The target is a DUF1858 domain-containing protein from Desulfobacter, possibly just one domain of it: MTDKSENSSSTGAIEPGMTVLDIVSTYSATQEVFKRWDDKAGECICCNALFEPLETVSEKYNLDLSALVQELKKAADNCRNRINP

The starting binder is a 125-residue nanobody: QVQLVESGGGSVQAGGSLRLSCAASGRTEHIFLMAWFRQAPGKERENVAVIFRETGVTYYAESVKGRFTISRDNAKNTVYLQMNSLKPEDTAVYYCAAVSVWYDSSGRLRFEMYWGQGTQVTVSS

Computed backbone of the complex, before any changes:
């Protein structure tokens, strides 16, 4: 198994089926993305939807899912993996 | 495996302030975030504030923004909730929570959530 390609994974690792927790625990820079999107949601996404998939979050708050995923991918590209036991 | 102990609750007049503390002990090395929740009589428990351990990024429920501040003392594994400009609507049992996160041996993301026993906050008009 080649570890080099997995360690350098592109933004394709963020998918609409992932929960908010999955994303913010894997890519710390995504925490600030959700904070910015709280204004659009009208409440704290990480407070109220931490365990919910992005699909559910976008539906609940009437958010543009494609735009949200795109911003999360961009943030993840600028971020080291947070959890590597 | 993580124990959370809240303190600092009590009774206060509207407009007053209280500071809650939550000390974490046990296997704290995997704690990813800590949070405050509250539950008023007849209502569902709601998240009030979150702080991420490593980044220090914070989140607040809209109803408390500008009045409450969550903070952390990393050396003490303790989080605080400074509650200012308190209103009768803030009356609730306040719970500390922690979420620990790790990858297991198969590479799957795992988490555990831990709760304190709660501390009563009562705001009189």
């Amino acid at each position: 198994m080649t570890d080099k390609s997995e360690n350098s994974s592109s933004t394709g690792a963020i998918e609409p089926g992932m929960t908010v927790l999955d994303i913010v625990s894997t890519y710390s820079a995504t925490q600030e993305v959700f904070k910015r999107w709280d204004d659009k949601a009208g409440e704290c996404i990480c407070c109220n939807a931490l365990f919910e998939p992005l699909e559910t979050v976008s539906e609940k708050y009437n958010l543009d899912l494609s735009a949200l995923v795109q911003e999360l991918k961009k943030a993840a590209d600028n971020c080291r993996n947070r959890i590597n036991p | 495996q993580v124990q959370l102990v809240e303190s600092g609750g009590g009774s206060v007049q509207a407009g007053g302030s209280l500071r809650l503390s939550c000390a974490a002990s046990g296997r704290t090395e995997h704690i990813f975030l800590m949070a405050w929740f509250r539950q008023a009589p007849g209502k569902e428990r709601e998240n009030v504030a979150v702080i991420f351990r490593e980044t220090g990024v914070t989140y607040y429920a809209e109803s408390v923004k500008g009045r409450f501040t969550i903070s952390r003392d990393n050396a003490k594994n303790t989080v605080y909730l400074q509650m200012n400009s308190l209103k009768p609507e803030d009356t609730a049992v306040y719970y500390c929570a922690a979420v620990s996160v790790w990858y297991d041996s198969s590479g799957r993301l795992r988490f555990e959530m831990y709760w304190g026993q709660g501390t009563q906050v009562t705001v009189s008009s």

Residues are numbered sequentially along each chain, not by an antibody scheme. The target's site has a helical part, including Leu21, Asp22, Val24, Ser25, Gln31, Glu32, Phe34, Lys35 and Asp38, and a loop part with Cys44, Cys46, Cys47, Leu50 and Phe51. It offers the binder both hydrophobic surface and polar groups. All structures and changes in binding described here are computed, not measured. Each step mutates the working design, the best so far, and is compared with it.

The first step is V57A/Y103E/F111V. Binder Val57, in CDR2, lies against target Gln31 and Glu32; in CDR3, Tyr103 meets Pro85 and Phe111 meets Leu21 and Phe51. The variant ranks worse, and its position on the target is uncertain. Shrinking two hydrophobic side chains may leave gaps, though the three mutations cannot be judged separately.

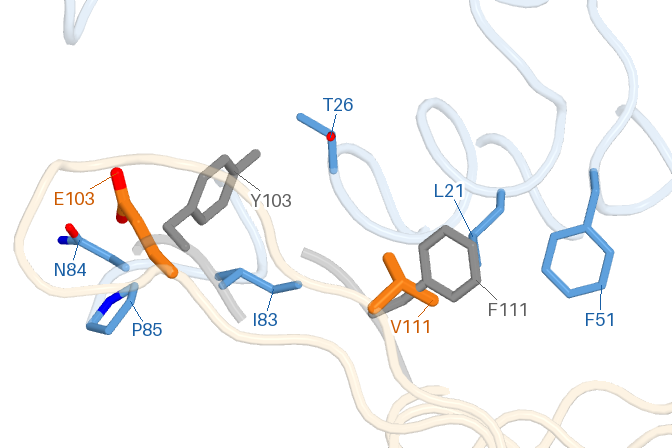
F111V and Y103E overlaid on the earlier pose near target Leu21, Phe51 and Pro85, with old side chains gray, new ones orange and target residues blue. Throughout, dashed lines are the polar contacts of just the one model drawn; the text goes by what most predictions agree on, which may be fewer bonds.

Next comes L33N/F52P. Binder Leu33 grazes target Leu50, while Phe52 rests on Val24 and Gln31. The result is a predicted loss, with no reliable placement of the binder. Proline removes an aromatic ring and constrains the backbone, either of which could unsettle CDR2.

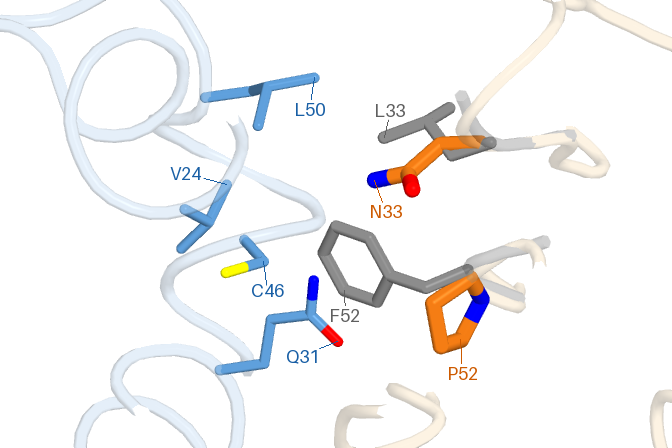
L33N and F52P overlaid on the earlier pose beside target Val24, Gln31, Cys46 and Leu50.

F32N/V57N replaces the CDR1 ring covering target Leu21, Val24 and Ser25, along with the valine beside Gln31 and Glu32. The calculation disfavors it and finds no dependable pose. Asparagine is costly to bury without hydrogen-bond partners, so it probably substitutes poorly for these nonpolar residues.

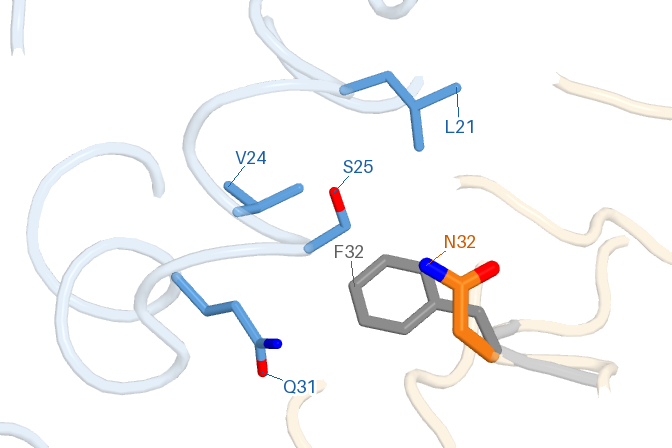
F32N overlaid on the earlier pose near target Leu21, Val24 and Ser25.

F32L/Y103D/F111Q changes that same CDR1 ring, the tyrosine at target Pro85 and the phenylalanine at Leu21 and Phe51. This ranks better and becomes the working design. Binder Gln111 keeps both partners, but Leu32 reaches only Ser25, Asp103 has no lasting contact, and Tyr59 loses target Phe34. The contacts do not explain the gain, although they suggest that the Pro85 contact is dispensable.

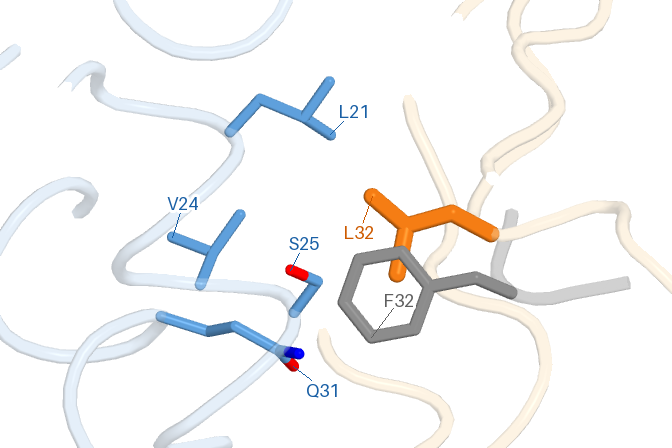
F32L beside target Leu21, Val24 and Ser25.

In L32V/T55K, the binder gives up the leucine touching target Ser25 and the threonine that hydrogen-bonds to Gln31. It is predicted to bind far worse, and no trustworthy complex emerges. Valine has less reach than leucine, and a long, charged lysine may not fit where threonine makes its short-range bond.

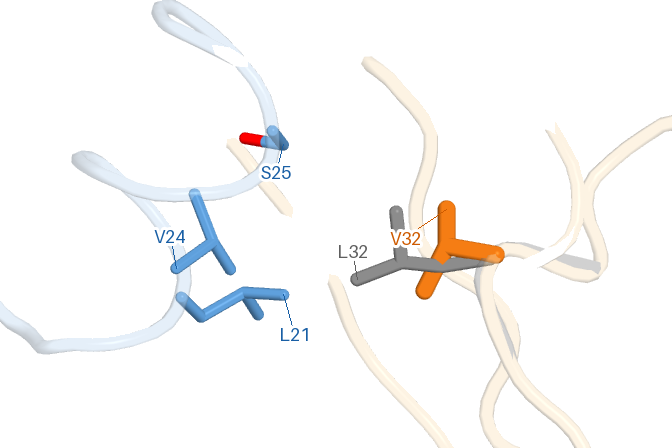
L32V overlaid on the earlier pose near target Leu21, Val24 and Ser25.

The following step is T58Q/Y59Q/Q111L. Binder Thr58 bonds through its backbone to target Lys35. Tyr59 hydrogen-bonds to the backbone of Gln31 and lies against Lys35, Cys44 and Cys46, while Gln111 meets Leu21 and Phe51. A large predicted loss follows, leaving the pose unresolved. Tyr59 is the natural suspect, since a flexible glutamine would struggle to bridge helix and loop as the ring does.

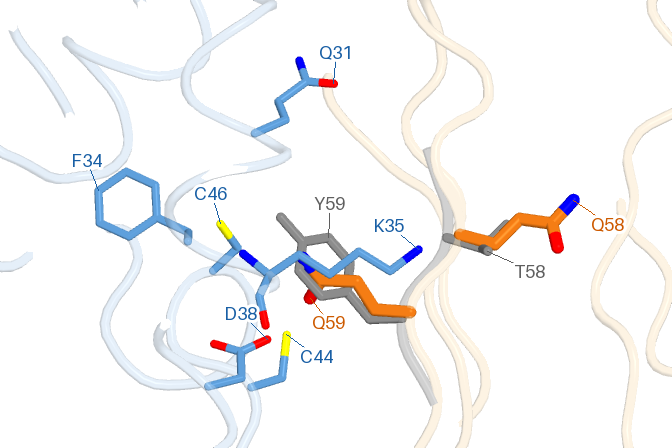
T58Q and Y59Q overlaid on the earlier pose near target Gln31, Lys35, Cys44 and Cys46.

L32F/V57I/Q111H acts on the leucine at target Ser25, the valine now touching only Glu32, and the glutamine at Leu21 and Phe51. The calculation favors it, and all three mutations are carried forward alongside Asp103. Binder Phe32 again covers Leu21, Val24 and Ser25, Ile57 reaches both Gln31 and Glu32, and His111 keeps its predecessor's partners. Binder Leu33 also settles against target Leu50. Fuller coverage of the helical surface is a plausible reason.

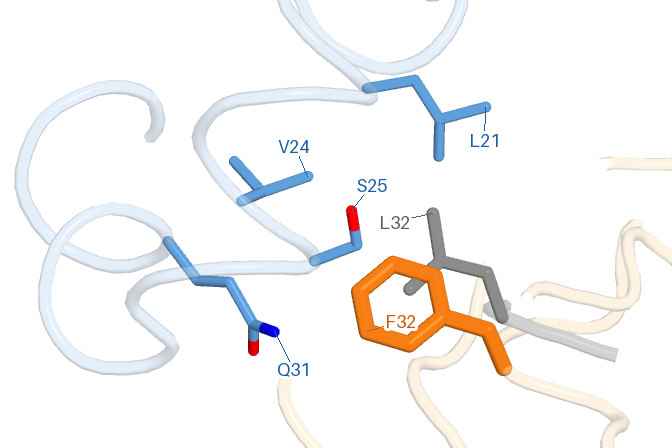
L32F beside target Leu21, Val24 and Ser25.

Then comes F52Y/T55S/R108Q. Binder Phe52 currently touches target Gln31 and Cys46, Thr55 both touches and hydrogen-bonds to Gln31, and Arg108 has no stable partner. The variant ranks far worse. The binder shifts: Tyr52 keeps only Gln31, Ser55 retains the hydrogen bond without the packing, Gln108 stays free, and Leu33 leaves Leu50. Even an added hydroxyl or a missing methyl may disturb the fit around Gln31.

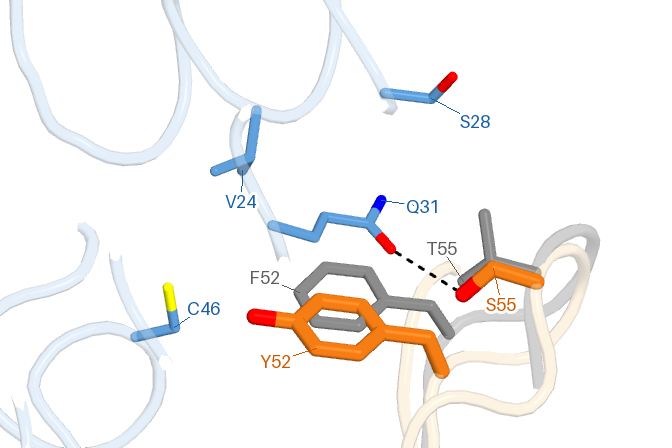
F52Y and T55S near target Val24, Gln31 and Cys46.

I57V/S106Y/H111D alters the isoleucine on target Gln31 and Glu32, a serine with no regular contact, and the histidine on Leu21 and Phe51. It is computed to be unfavorable. Binder Val57 keeps both partners and Tyr106 finds none, while Asp111 holds Leu21 but loses Phe51. A short, negatively charged side chain probably suits this hydrophobic patch poorly.

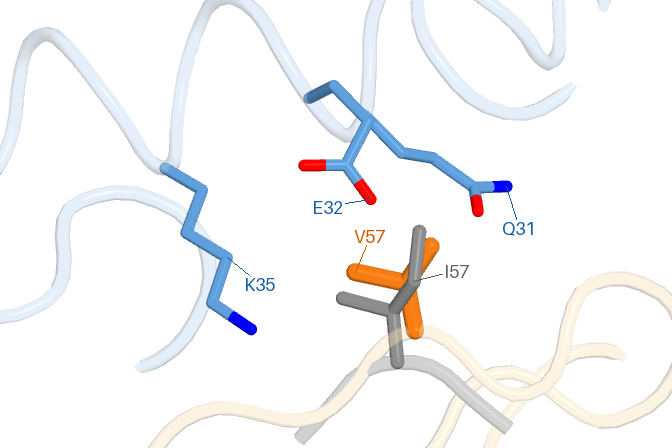
I57V beside target Gln31, Glu32 and Lys35.

F52R/G107L replaces the ring against target Gln31 and Cys46, plus a CDR3 glycine without steady contacts. Predicted binding is far worse, and the binder cannot be placed with confidence. Arginine may bring charge where a nonpolar ring fits, though leucine could also strain a loop that relies on glycine's flexibility.

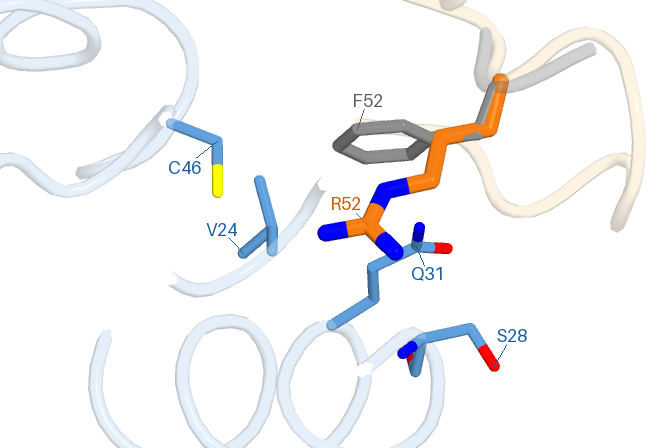
F52R overlaid on the earlier pose near target Val24, Gln31 and Cys46.

G107A/L109S changes the same glycine and a leucine that only brushes target Asp22, Ser25 and Thr26. The ranking is essentially unchanged, so the working design stays. Neither new residue engages the target consistently, suggesting that this stretch of CDR3 contributes little and that glycine is not essential at 107.

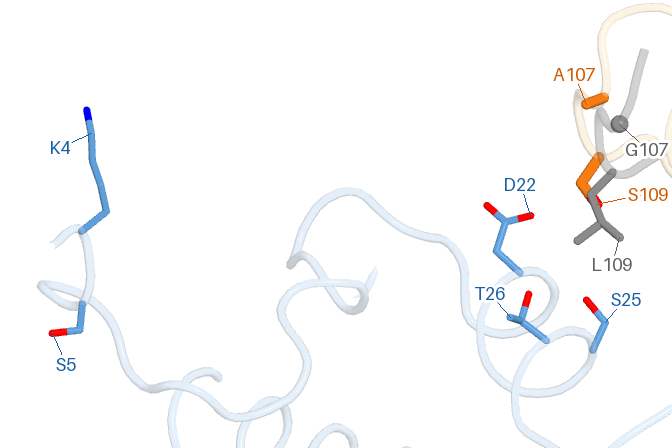
G107A and L109S near target Asp22, Ser25 and Thr26.

I57V/H111D revisits the isoleucine at target Gln31 and Glu32 and the histidine at Leu21 and Phe51, this time leaving Ser106 alone. The pair is strongly disfavored by the calculation. Binder Val57 now touches only Gln31, and Asp111 again loses Phe51. The earlier loss therefore does not require Tyr106, which may even have softened it, for reasons the contacts leave unclear. Since valine served at 57 in earlier working designs, aspartate is the likelier problem.

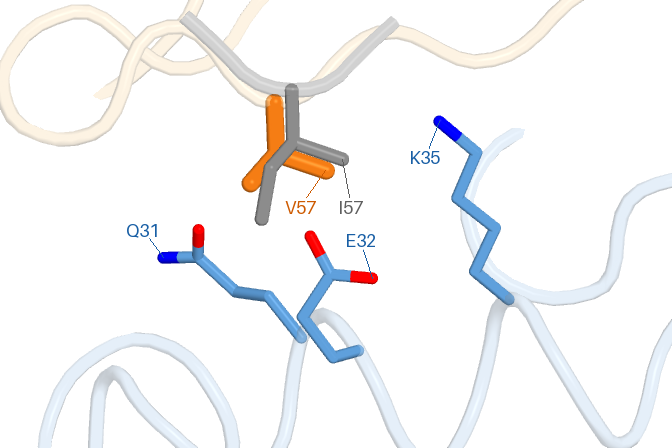
I57V with target Gln31, Glu32 and Lys35.

Next is F52I/Y59N/R108K. Binder Phe52 meets target Gln31 and Cys46, and Arg108 has no steady partner. Tyr59 bonds to the Gln31 backbone and lies among Lys35, Asp38, Cys44, Cys46 and Cys47. The variant is predicted to bind far worse, with no well-defined pose. Removing both CDR2 rings likely costs more surface than isoleucine and asparagine can replace.

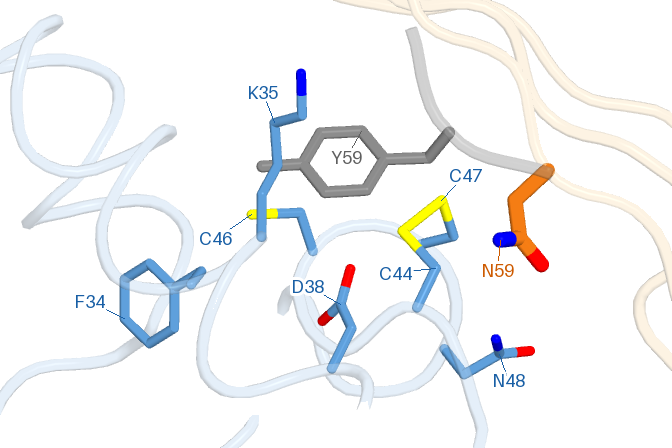
Y59N near target Lys35, Asp38, Cys44, Cys46 and Cys47.

V99I/V101A changes two CDR3 valines: both touch target Leu21, and Val101 also meets Ser25. This ranks far better and becomes the working design. Binder Ile99 spans Leu21 and Phe51, while Ala101 only skims Ser25. Framework Asn47 gains a hydrogen bond to the backbone of target Cys47, and Tyr59 regains Phe34 and a bond to the Lys35 backbone. Packing is lost between binder Leu33 and target Leu50, Phe52 and Cys46, and Thr55 and Gln31, so those contacts appear expendable. Moving bulk from 101 to 99 may let the whole binder seat better, but neither mutation is tested alone.

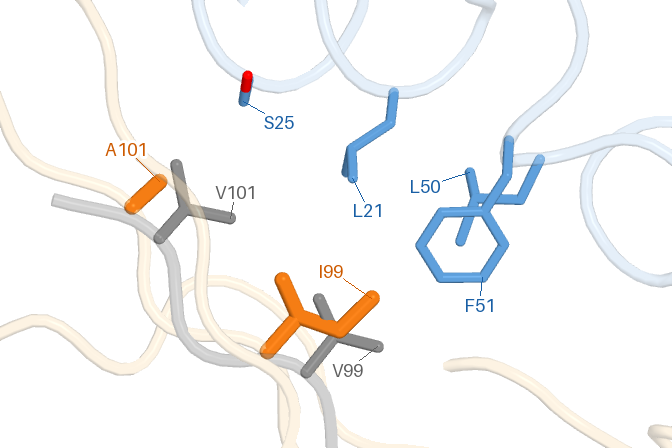
V99I and V101A near target Leu21, Ser25 and Phe51.

F52A/I57N/Y59G falls entirely in CDR2. Binder Phe52 now rests on target Val24 and Gln31, and Ile57 on Gln31 and Glu32. Tyr59 bonds to the backbones of Gln31, Phe34 and Lys35 while touching Phe34, Lys35, Cys44 and Cys46. The outcome is a large predicted loss with no credible pose, probably because so much of the loop's contact surface is stripped away.

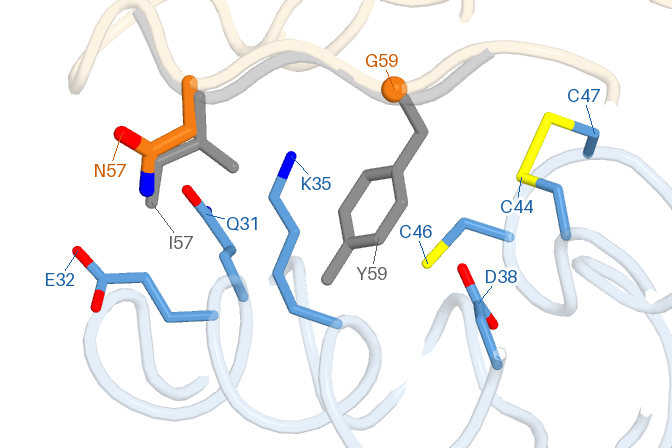
I57N and Y59G overlaid on the earlier pose near target Gln31, Glu32, Lys35 and Cys46.

F52Q/Y59F/L109G changes the ring on target Val24 and Gln31, the tyrosine bridging helix and loop, and the leucine skimming Asp22, Ser25 and Thr26. It is computed to be strongly unfavorable, and the binding position is again uncertain. Phenylalanine keeps the ring at 59 but lacks the hydroxyl available for hydrogen bonding. That may matter, although losing Phe52 could explain the result by itself.

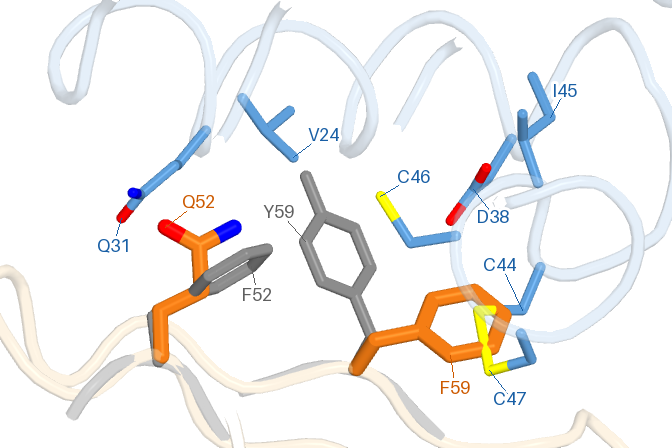
F52Q and Y59F overlaid on the earlier pose near target Val24, Gln31, Cys44 and Cys46.

The best design overall carries V57I/V99I/V101A/Y103D/F111H and ranks far better than the start, with a confidently predicted interface: QVQLVESGGGSVQAGGSLRLSCAASGRTEHIFLMAWFRQAPGKERENVAVIFRETGITYYAESVKGRFTISRDNAKNTVYLQMNSLKPEDTAVYYCAAISAWDDSSGRLRHEMYWGQGTQVTVSS

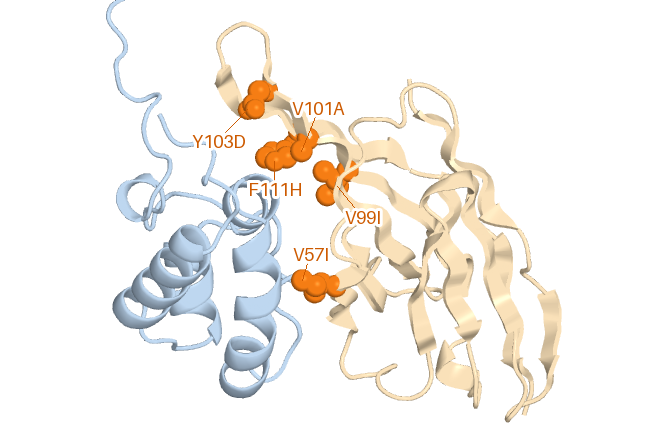
The final complex, with the target pale blue, the binder pale orange and side chains that differ from the start as orange spheres.

Against this target, the predictions favor nonpolar coverage held in place by hydrogen bonds. Around target Leu21 and Phe51, they favor isoleucine at binder position 99 paired with a small residue at 101, with Met113 also against Phe51. Histidine suits 111, where in the best design it touches Leu21 and Asp22 and hydrogen-bonds to Ser25. Binder Phe32 covers Leu21, Val24 and Ser25, although leucine is tolerated there in one combination.

In CDR2, the predictions favor keeping Phe52 on target Val24 and Gln31, Thr55 bonded to Gln31, a branched hydrophobic residue at 57, and Tyr59 between the helix backbone and the cysteine loop. The backbone of binder Thr58 holds Lys35, and Asn47 holds Cys47. Every variant that replaces Phe52, Thr55 or Tyr59 ranks lower, always with other mutations present. The calculations also argue against aspartate at 111 and small or polar replacements at 32 and 57, while positions 103, 107 and 109 appear to need no lasting contact with the target.